# A nanobody against the helical face of a coiled coil protein

The binder covered a helical surface of a coiled coil domain-containing protein from Nostocales, where a few aliphatic side chains lay among acids, lysines and histidines.

Target sequence: MKTKEEYQAEMEEQISKLHTKIDELKVQASLAKADAKDKYHEQIEVLNDKYAVAREKLQELKASSGNAWQDIRAGLESAWDELQTSFKRASTHFK

Starting nanobody: QVQLVESGGGLVQAGGSLRLSCAASGFTEIPEIMAWYRQAPGKQRELVAAISKSGSTGYADFVKGRFTISRGNAKNTVYLQMNSLSVEDTAVYYCATLDITRYSDDASYWGQGTQVTVSS

A model of the two together, with the target as the first chain:
Amino acid sequence: MKTKEEYQAEMEEQISKLHTKIDELKVQASLAKADAKDKYHEQIEVLNDKYAVAREKLQELKASSGNAWQDIRAGLESAWDELQTSFKRASTHFK
Amino acid sequence: QVQLVESGGGLVQAGGSLRLSCAASGFTEIPEIMAWYRQAPGKQRELVAAISKSGSTGYADFVKGRFTISRGNAKNTVYLQMNSLSVEDTAVYYCATLDITRYSDDASYWGQGTQVTVSS
């Protein structure tokens, strides 16, 4: 069974790696022609919002003490799953 | 107060190289995207290269392979290494920040620009 510190480190790494991939999409959006920019900006906004929720839950988990992190974990995993799903959908619209 | 200061422009022979620098100060947060634009006389300003917070880069089609955008160690300096320059690269080059979350193509902040002139 993972400790809080092991779980926290793994989740932080996964979220950080996905954030880097989102940044790649942001760069593509910056280069896009005007007729494609609205689509890219809409996808980026969704990703930014879901990333912010996942980060918020990760910070809540990091700030918890004792066994309280177990109560927060399900919400973080849900936020992470939503972010991953949204990223996969968004990436189909980018090159 | 936010400031972007470009340097490194000048006169260079075709085929030559220049390295542009942009020093950024006054930001409370590292900007999501920093970019180089250029504007030649009589033309619209155009994006040349962009770099994200995490170091992801992108280039306009016309400069891919010849130019490299990068960040300095403190992430408050951005560079544009320009190789294989031609007369078509003659322009004023601007450093800019982009706030992609505001759904604007316009830069949030601009530098004053640095002239690059390529002679044949």
């Amino acid at each position: 069974m993972k400790t809080k510190e092991e779980y926290q480190a793994e989740m932080e790494e996964q979220i950080s790696k996905l954030h880097t991939k989102i940044d790649e999409l942001k760069v593509q959006a910056s280069l896009a022609k005007a007729d494609a920019k609205d689509k890219y900006h809409e996808q980026i906004e969704v990703l930014n919002d879901k990333y912010a929720v996942a980060r918020e839950k990760l910070q809540e988990l990091k700030a918890s003490s004792g066994n309280a992190w177990q109560d927060i974990r399900a919400g973080l995993e849900s936020a992470w799953d939503e972010l991953q799903t949204s990223f996969k959908r968004a990436s189909t619209h980018f090159k | 107060q936010v400031q972007l200061v470009e340097s490194g422009g000048g006169l260079v022979q075709a085929g030559g190289s220049l390295r542009l620098s942009c020093a950024a100060s006054g930001f409370t947060e590292i900007p999501e995207i920093m970019a180089w634009y250029r504007q030649a006389p009589g033309k619209q300003r155009e994006l040349v290269a962009a770099i994200s917070k995490s170091g992801s880069t992108g280039y306009a089609d016309f400069v891919k392979g010849r130019f490299t955008i990068s960040r300095g160690n403190a992430k408050n300096t951005v560079y544009l290494q320009m190789n294989s320059l031609s007369v078509e690269d003659t322009a004023v080059y601007y450093c800019a920040t982009l706030d992609i979350t505001r759904y604007s193509d316009d830069a949030s902040y601009w530098g004053q620009g640095t002239q690059v002139t390529v002679s044949s």

All structures and binding effects were computed rather than measured. Numbering runs sequentially along each chain, without an antibody scheme. Each variant was made from, and compared with, the best design so far, called the parent.

## CDR2 and the surface around target Asp23

The first variant put alanine in place of Ser52 and threonine in place of Ser54. Both serines lay against target Asp23, which Ser54 also hydrogen-bonded. The edits produced looser predicted binding. No reliable pose emerged, leaving the cause unclear.

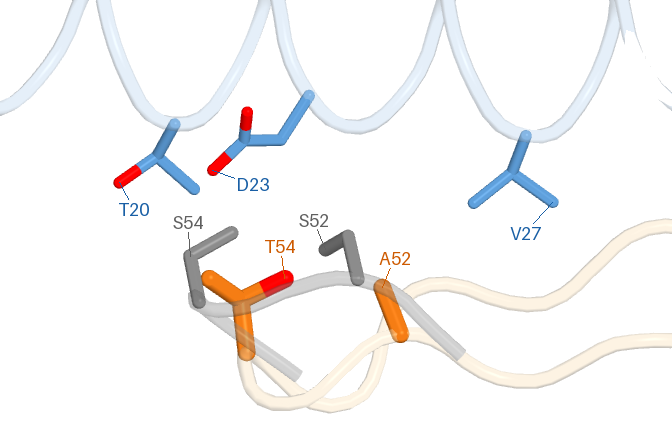
Alanine at 52 and threonine at 54 near target Thr20, Asp23 and Val27, with old side chains gray, new ones orange and target residues blue. Here and below, any dashes link polar atoms that lie close in one sampled model; some don't hold up in repeat predictions, and the text doesn't count them.

Glutamine in place of Ser52 lengthened a side chain resting on target Asp23. The binder was predicted to bind worse. It could not be placed with confidence; perhaps glutamine needed more room than the site offered.

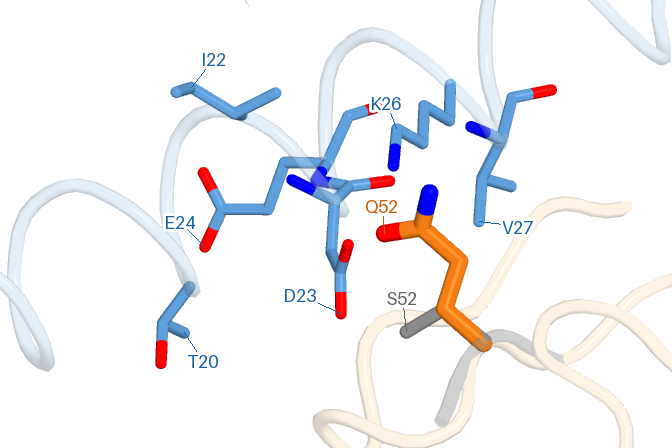
Glutamine at 52, overlaid on the parent's pose near target Asp23, Lys26 and Val27.

Lysine in place of Ser54, the hydrogen-bond partner of target Asp23, came with tryptophan in place of Tyr59, which grazed target Leu31. The modelled interaction suffered. Lysine can pair with an acid, but no dependable pose showed this, and neither edit could be blamed alone.

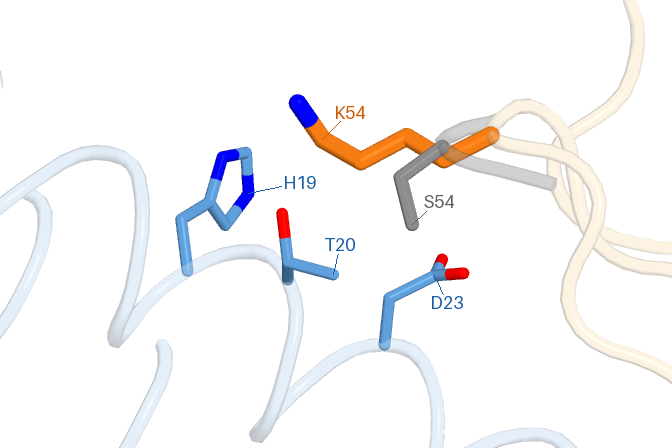
Lysine at 54 near target His19, Thr20 and Asp23.

Proline went in place of Ser56, which lay against target Asp23 and Glu24, and glycine in place of CDR3's Ser104, which brushed target His41. Predicted binding far surpassed the parent's, and both edits were carried forward. Pro56 kept the old contacts and added target Thr20, while Gly104 remained peripheral. The ring may have added packing surface and stiffened the loop, although this variant did not separate the edits.

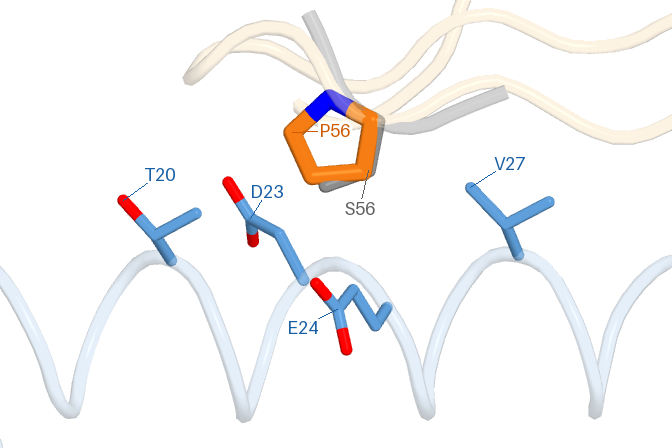
Proline at 56 near target Thr20, Asp23 and Glu24.

Tryptophan in place of Thr57 enlarged a residue that only skimmed target Val27. Predicted binding strength shrank. The indole made the same marginal contact, so the contacts did not explain the loss.

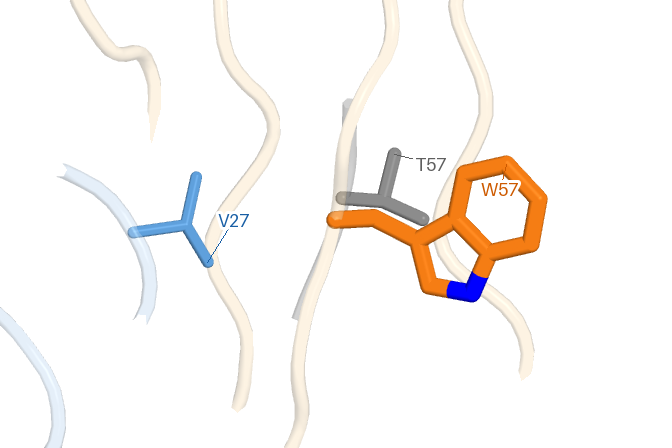
Tryptophan at 57 beside target Val27.

Alanine in place of Ser52, now alone, removed a hydroxyl beside target Asp23. This produced tighter predicted binding, and the variant became the parent. Ala52 still rested on Asp23, suggesting that a methyl group was enough for this close approach and avoided the cost of burying a hydroxyl.

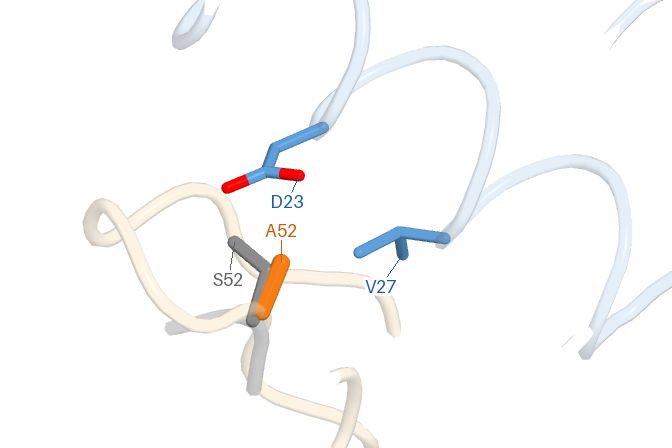
Alanine at 52 near target Asp23 and Val27.

Leucine in place of Gly58 added a side chain where the binder lightly touched target Val27 and Leu31. The binder was expected to bind far worse. No convincing pose was found. Despite the hydrophobic neighbors, there was probably too little space for leucine.

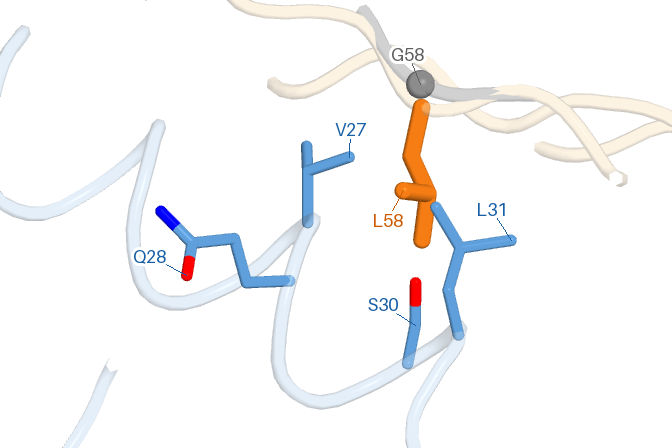
Leucine at 58, overlaid on the parent's pose near target Val27 and Leu31.

Serine in place of Pro56 removed the ring lying across target Thr20, Asp23 and Glu24. The computed interaction suffered greatly. Serine retained only the Glu24 contact. Because Gly104 stayed, this reversal isolated the value of proline, which likely came from its broader packing and constrained backbone.

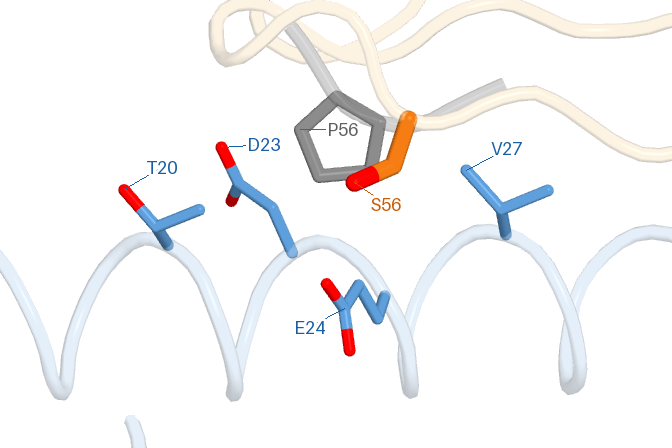
Serine at 56 near target Thr20, Asp23 and Glu24.

## The three loops across the helical face

Glutamine in place of CDR1's Glu32, which formed a salt bridge with target Lys26, was paired with asparagine in place of CDR3's Ile100, which contacted target His41 and Ile44. Predicted binding trailed the parent's by a wide margin. Gln32 had no lasting contact, Asn100 hydrogen-bonded to Lys26, and binder Ser54 lost its backbone hydrogen bond to target Asp23. The new bond apparently could not repay the lost charge pairing and nonpolar packing.

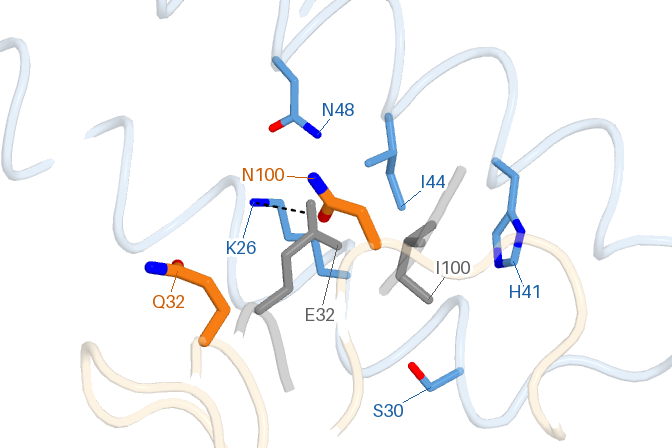
Asparagine at 100 and glutamine at 32 with target Lys26, His41 and Ile44.

Isoleucine in place of Lys53, at the fringe of target Asp23, accompanied serine in place of Pro56, which covered target Thr20, Asp23 and Glu24. Modelled binding strength shrank sharply. Ile53 stayed marginal and Ser56 lost Thr20, although binder Asp106 gained bonds to target Lys37 and His41. Losing proline could account for the drop, leaving isoleucine's effect unknown.

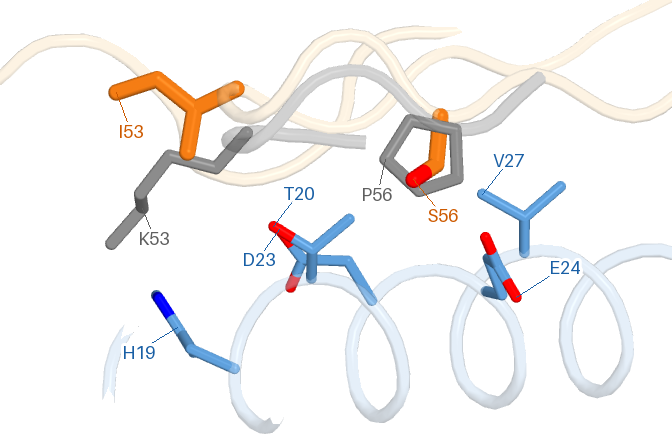
Serine at 56 and isoleucine at 53 near target Thr20, Asp23 and Glu24.

Tyrosine in place of Arg102 changed a residue that leaned on target Glu45. It produced looser predicted binding. Tyrosine only grazed target His41 and Glu45, so a long, positive side chain seemed better suited to this acidic edge.

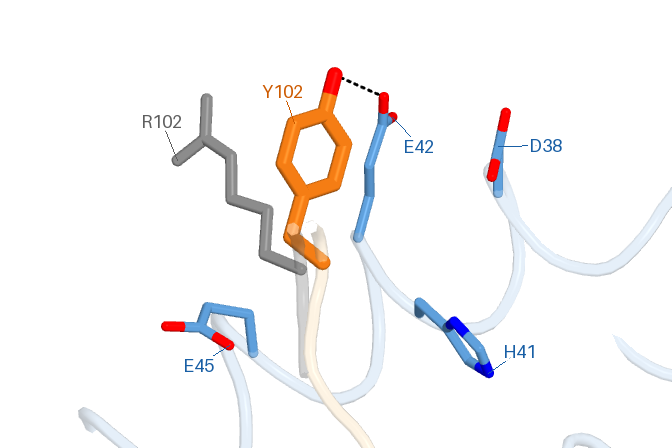
Tyrosine at 102 near target Asp38, His41, Glu42 and Glu45.

Tryptophan went in place of Glu32, the partner of target Lys26, and leucine in place of Ile100, which sat against target His41 and Ile44. The binder was predicted to bind much worse. Its pose was uncertain; lost charge, added bulk or altered branching could each have contributed.

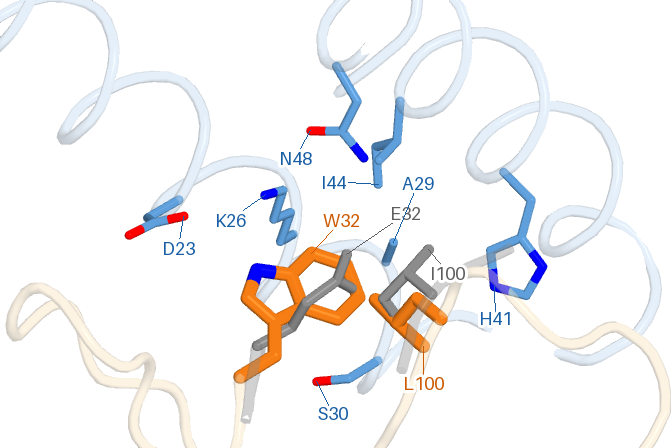
Leucine at 100 and tryptophan at 32 with target Lys26, His41 and Ile44.

## CDR3 and the surface around target His41

Lysine in place of Arg102, which touched target Glu45, came with leucine in place of Asp106, which had no persistent contact. The predicted interaction suffered. Neither new residue engaged the target steadily. Positive charge alone may not have replaced arginine's reach, though the leucine could also have been costly.

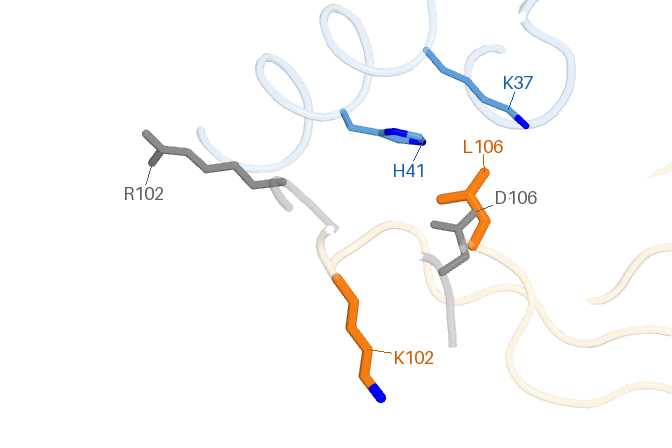
Lysine at 102 and leucine at 106 near target Lys37 and His41, with the parent overlaid on the new pose.

Asparagine in place of Ile100, this time alone, put a polar amide where the binder met target His41 and Ile44. Computed binding trailed the parent's. Asn100 traded that packing for a hydrogen bond to target Asn48, suggesting that nonpolar contact was worth more here. The larger loss when Gln32 was also present implied that Glu32 contributed too.

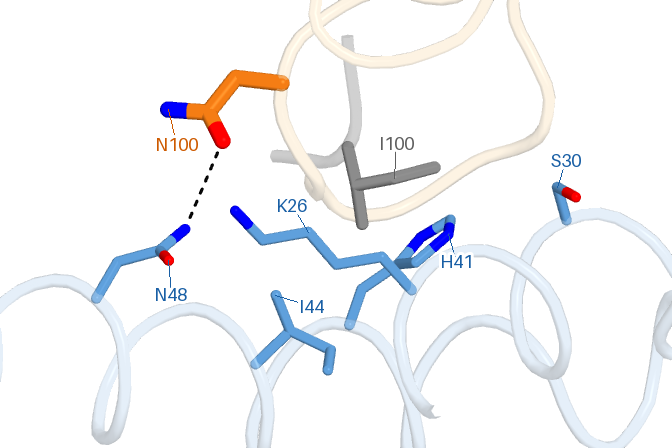
Asparagine at 100 near target His41, Ile44 and Asn48.

Threonine in place of Ser54, which touched target Thr20 and hydrogen-bonded Asp23, was combined with valine in place of Ile100, the neighbor of target His41 and Ile44. Predicted binding strength persisted at about the same level, and the parent was retained. Thr54 kept the hydrogen bonds and reached target His19, while Val100 kept its packing and added target Lys26. Both edits preserved side-chain character, although opposing effects might have cancelled.

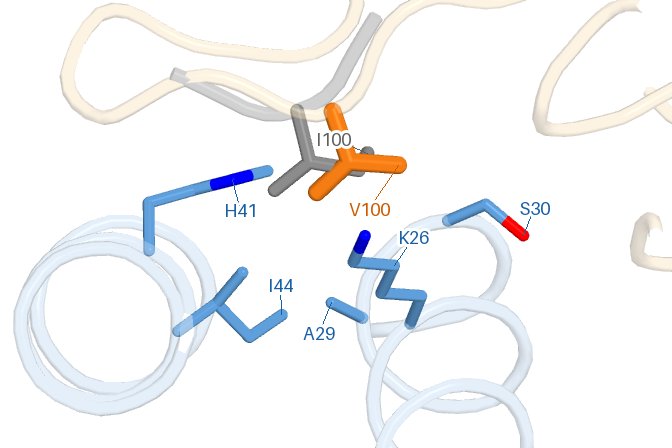
Valine at 100 near target Lys26, His41 and Ile44.

## The flanks of CDR2 and CDR3

Phenylalanine went in place of Gly58, close to target Val27 and Leu31, and serine in place of Arg102, which lay on target Glu45. The pair produced far looser predicted binding. No trustworthy pose resulted. Crowding at 58 would fit the earlier leucine result, but losing arginine may have added to the cost.

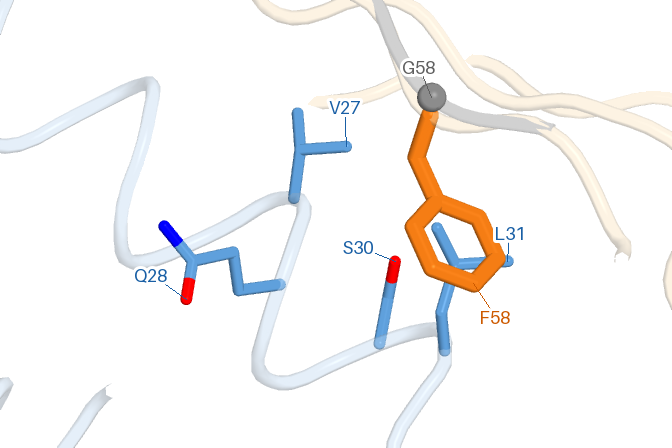
Phenylalanine at 58, overlaid on the parent's pose near target Val27 and Leu31.

Threonine in place of Asp106 neutralized a residue with no stable target contact. The binder was expected to bind worse. Threonine made no stable contact either, so direct contacts gave no explanation; a longer-range attraction to target Lys37 may have been lost.

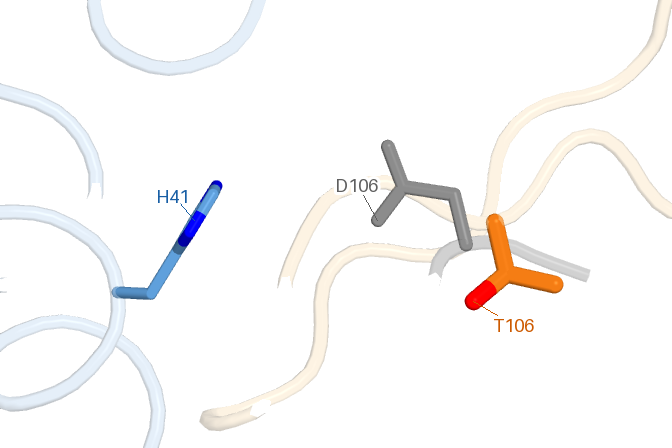
Threonine at 106 near target His41.

Threonine in place of Ser54, which met target Thr20 and Asp23, was joined by tryptophan in place of Thr57, which brushed target Val27. The modelled interaction benefited, and both edits were kept. Thr54 pressed against target His19, Thr20 and Asp23, retaining a hydrogen bond to Asp23 though not the backbone one, while Trp57 stayed marginal. Binder Glu32 exchanged its Lys26 salt bridge for a hydrogen bond to His19 and contact with Asp23, and binder Ile100 reached Lys26. Neither edit had helped in its earlier settings, so the gain may have reflected a joint adjustment of the interface.

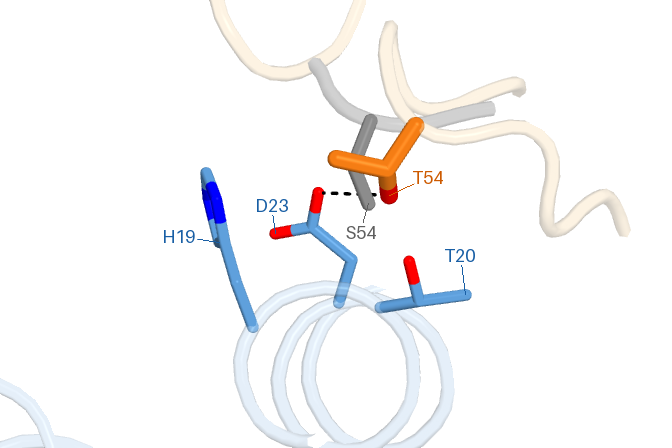
Threonine at 54 near target His19, Thr20 and Asp23.

Methionine in place of Trp57, which skimmed target Val27, came with leucine in place of Thr101, which made a backbone hydrogen bond to target His41. Predicted binding trailed the parent's. Met57 remained peripheral, and Leu101 exchanged that bond for contacts with target Ile44, Glu45 and Asn48. Binder Thr54 regained its backbone bond, but Arg102 lost target Glu45 and Glu32 lost target His19 and Asp23. The new packing may have displaced more useful contacts, though neither edit was tested alone.

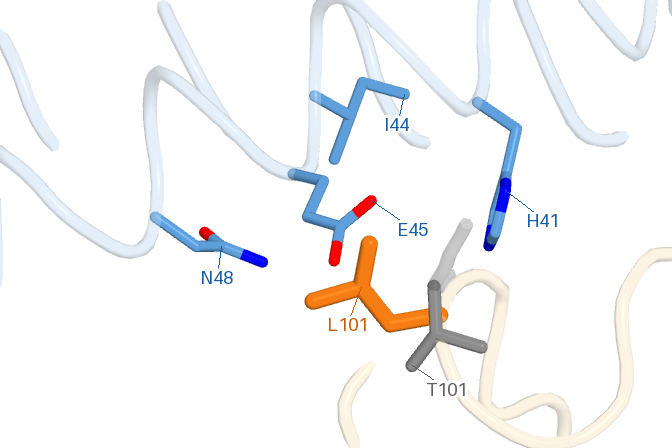
Leucine at 101 near target His41, Ile44, Glu45 and Asn48.

## The whole interface

The best design carried Ala52, Thr54, Pro56, Trp57 and Gly104. It had a confidently modelled interface and was predicted to bind far better than the starting nanobody.

Its sequence: QVQLVESGGGLVQAGGSLRLSCAASGFTEIPEIMAWYRQAPGKQRELVAAIAKTGPWGYADFVKGRFTISRGNAKNTVYLQMNSLSVEDTAVYYCATLDITRYGDDASYWGQGTQVTVSS

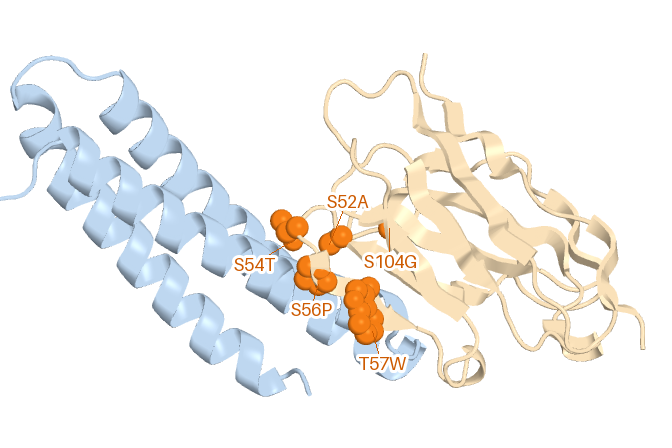
The final complex, with the target pale blue, the binder pale orange and side chains that differ from the start as orange spheres.

The predictions favored a compact CDR2 against target Thr20, Asp23 and Glu24: proline at 56 most clearly, alanine at 52, and a small hydroxyl-bearing residue at 54. Context mattered, since Ala52 and Thr54 together hurt the starting design yet both belonged to the best one.

In CDR3, they favored isoleucine or possibly valine at 100 against target His41 and Ile44, Thr101 with its backbone bond to His41, arginine at 102 beside target Glu45, and aspartate at 106, which finally paired with target Lys37. Binder Glu32 appeared worth keeping, while the unedited Ile33 and framework Leu47 covered target Lys26 and Leu31, respectively.

The predictions argued against bulk at binder positions 52 and 58, a polar amide at 100, and giving up Pro56, Arg102 or Asp106.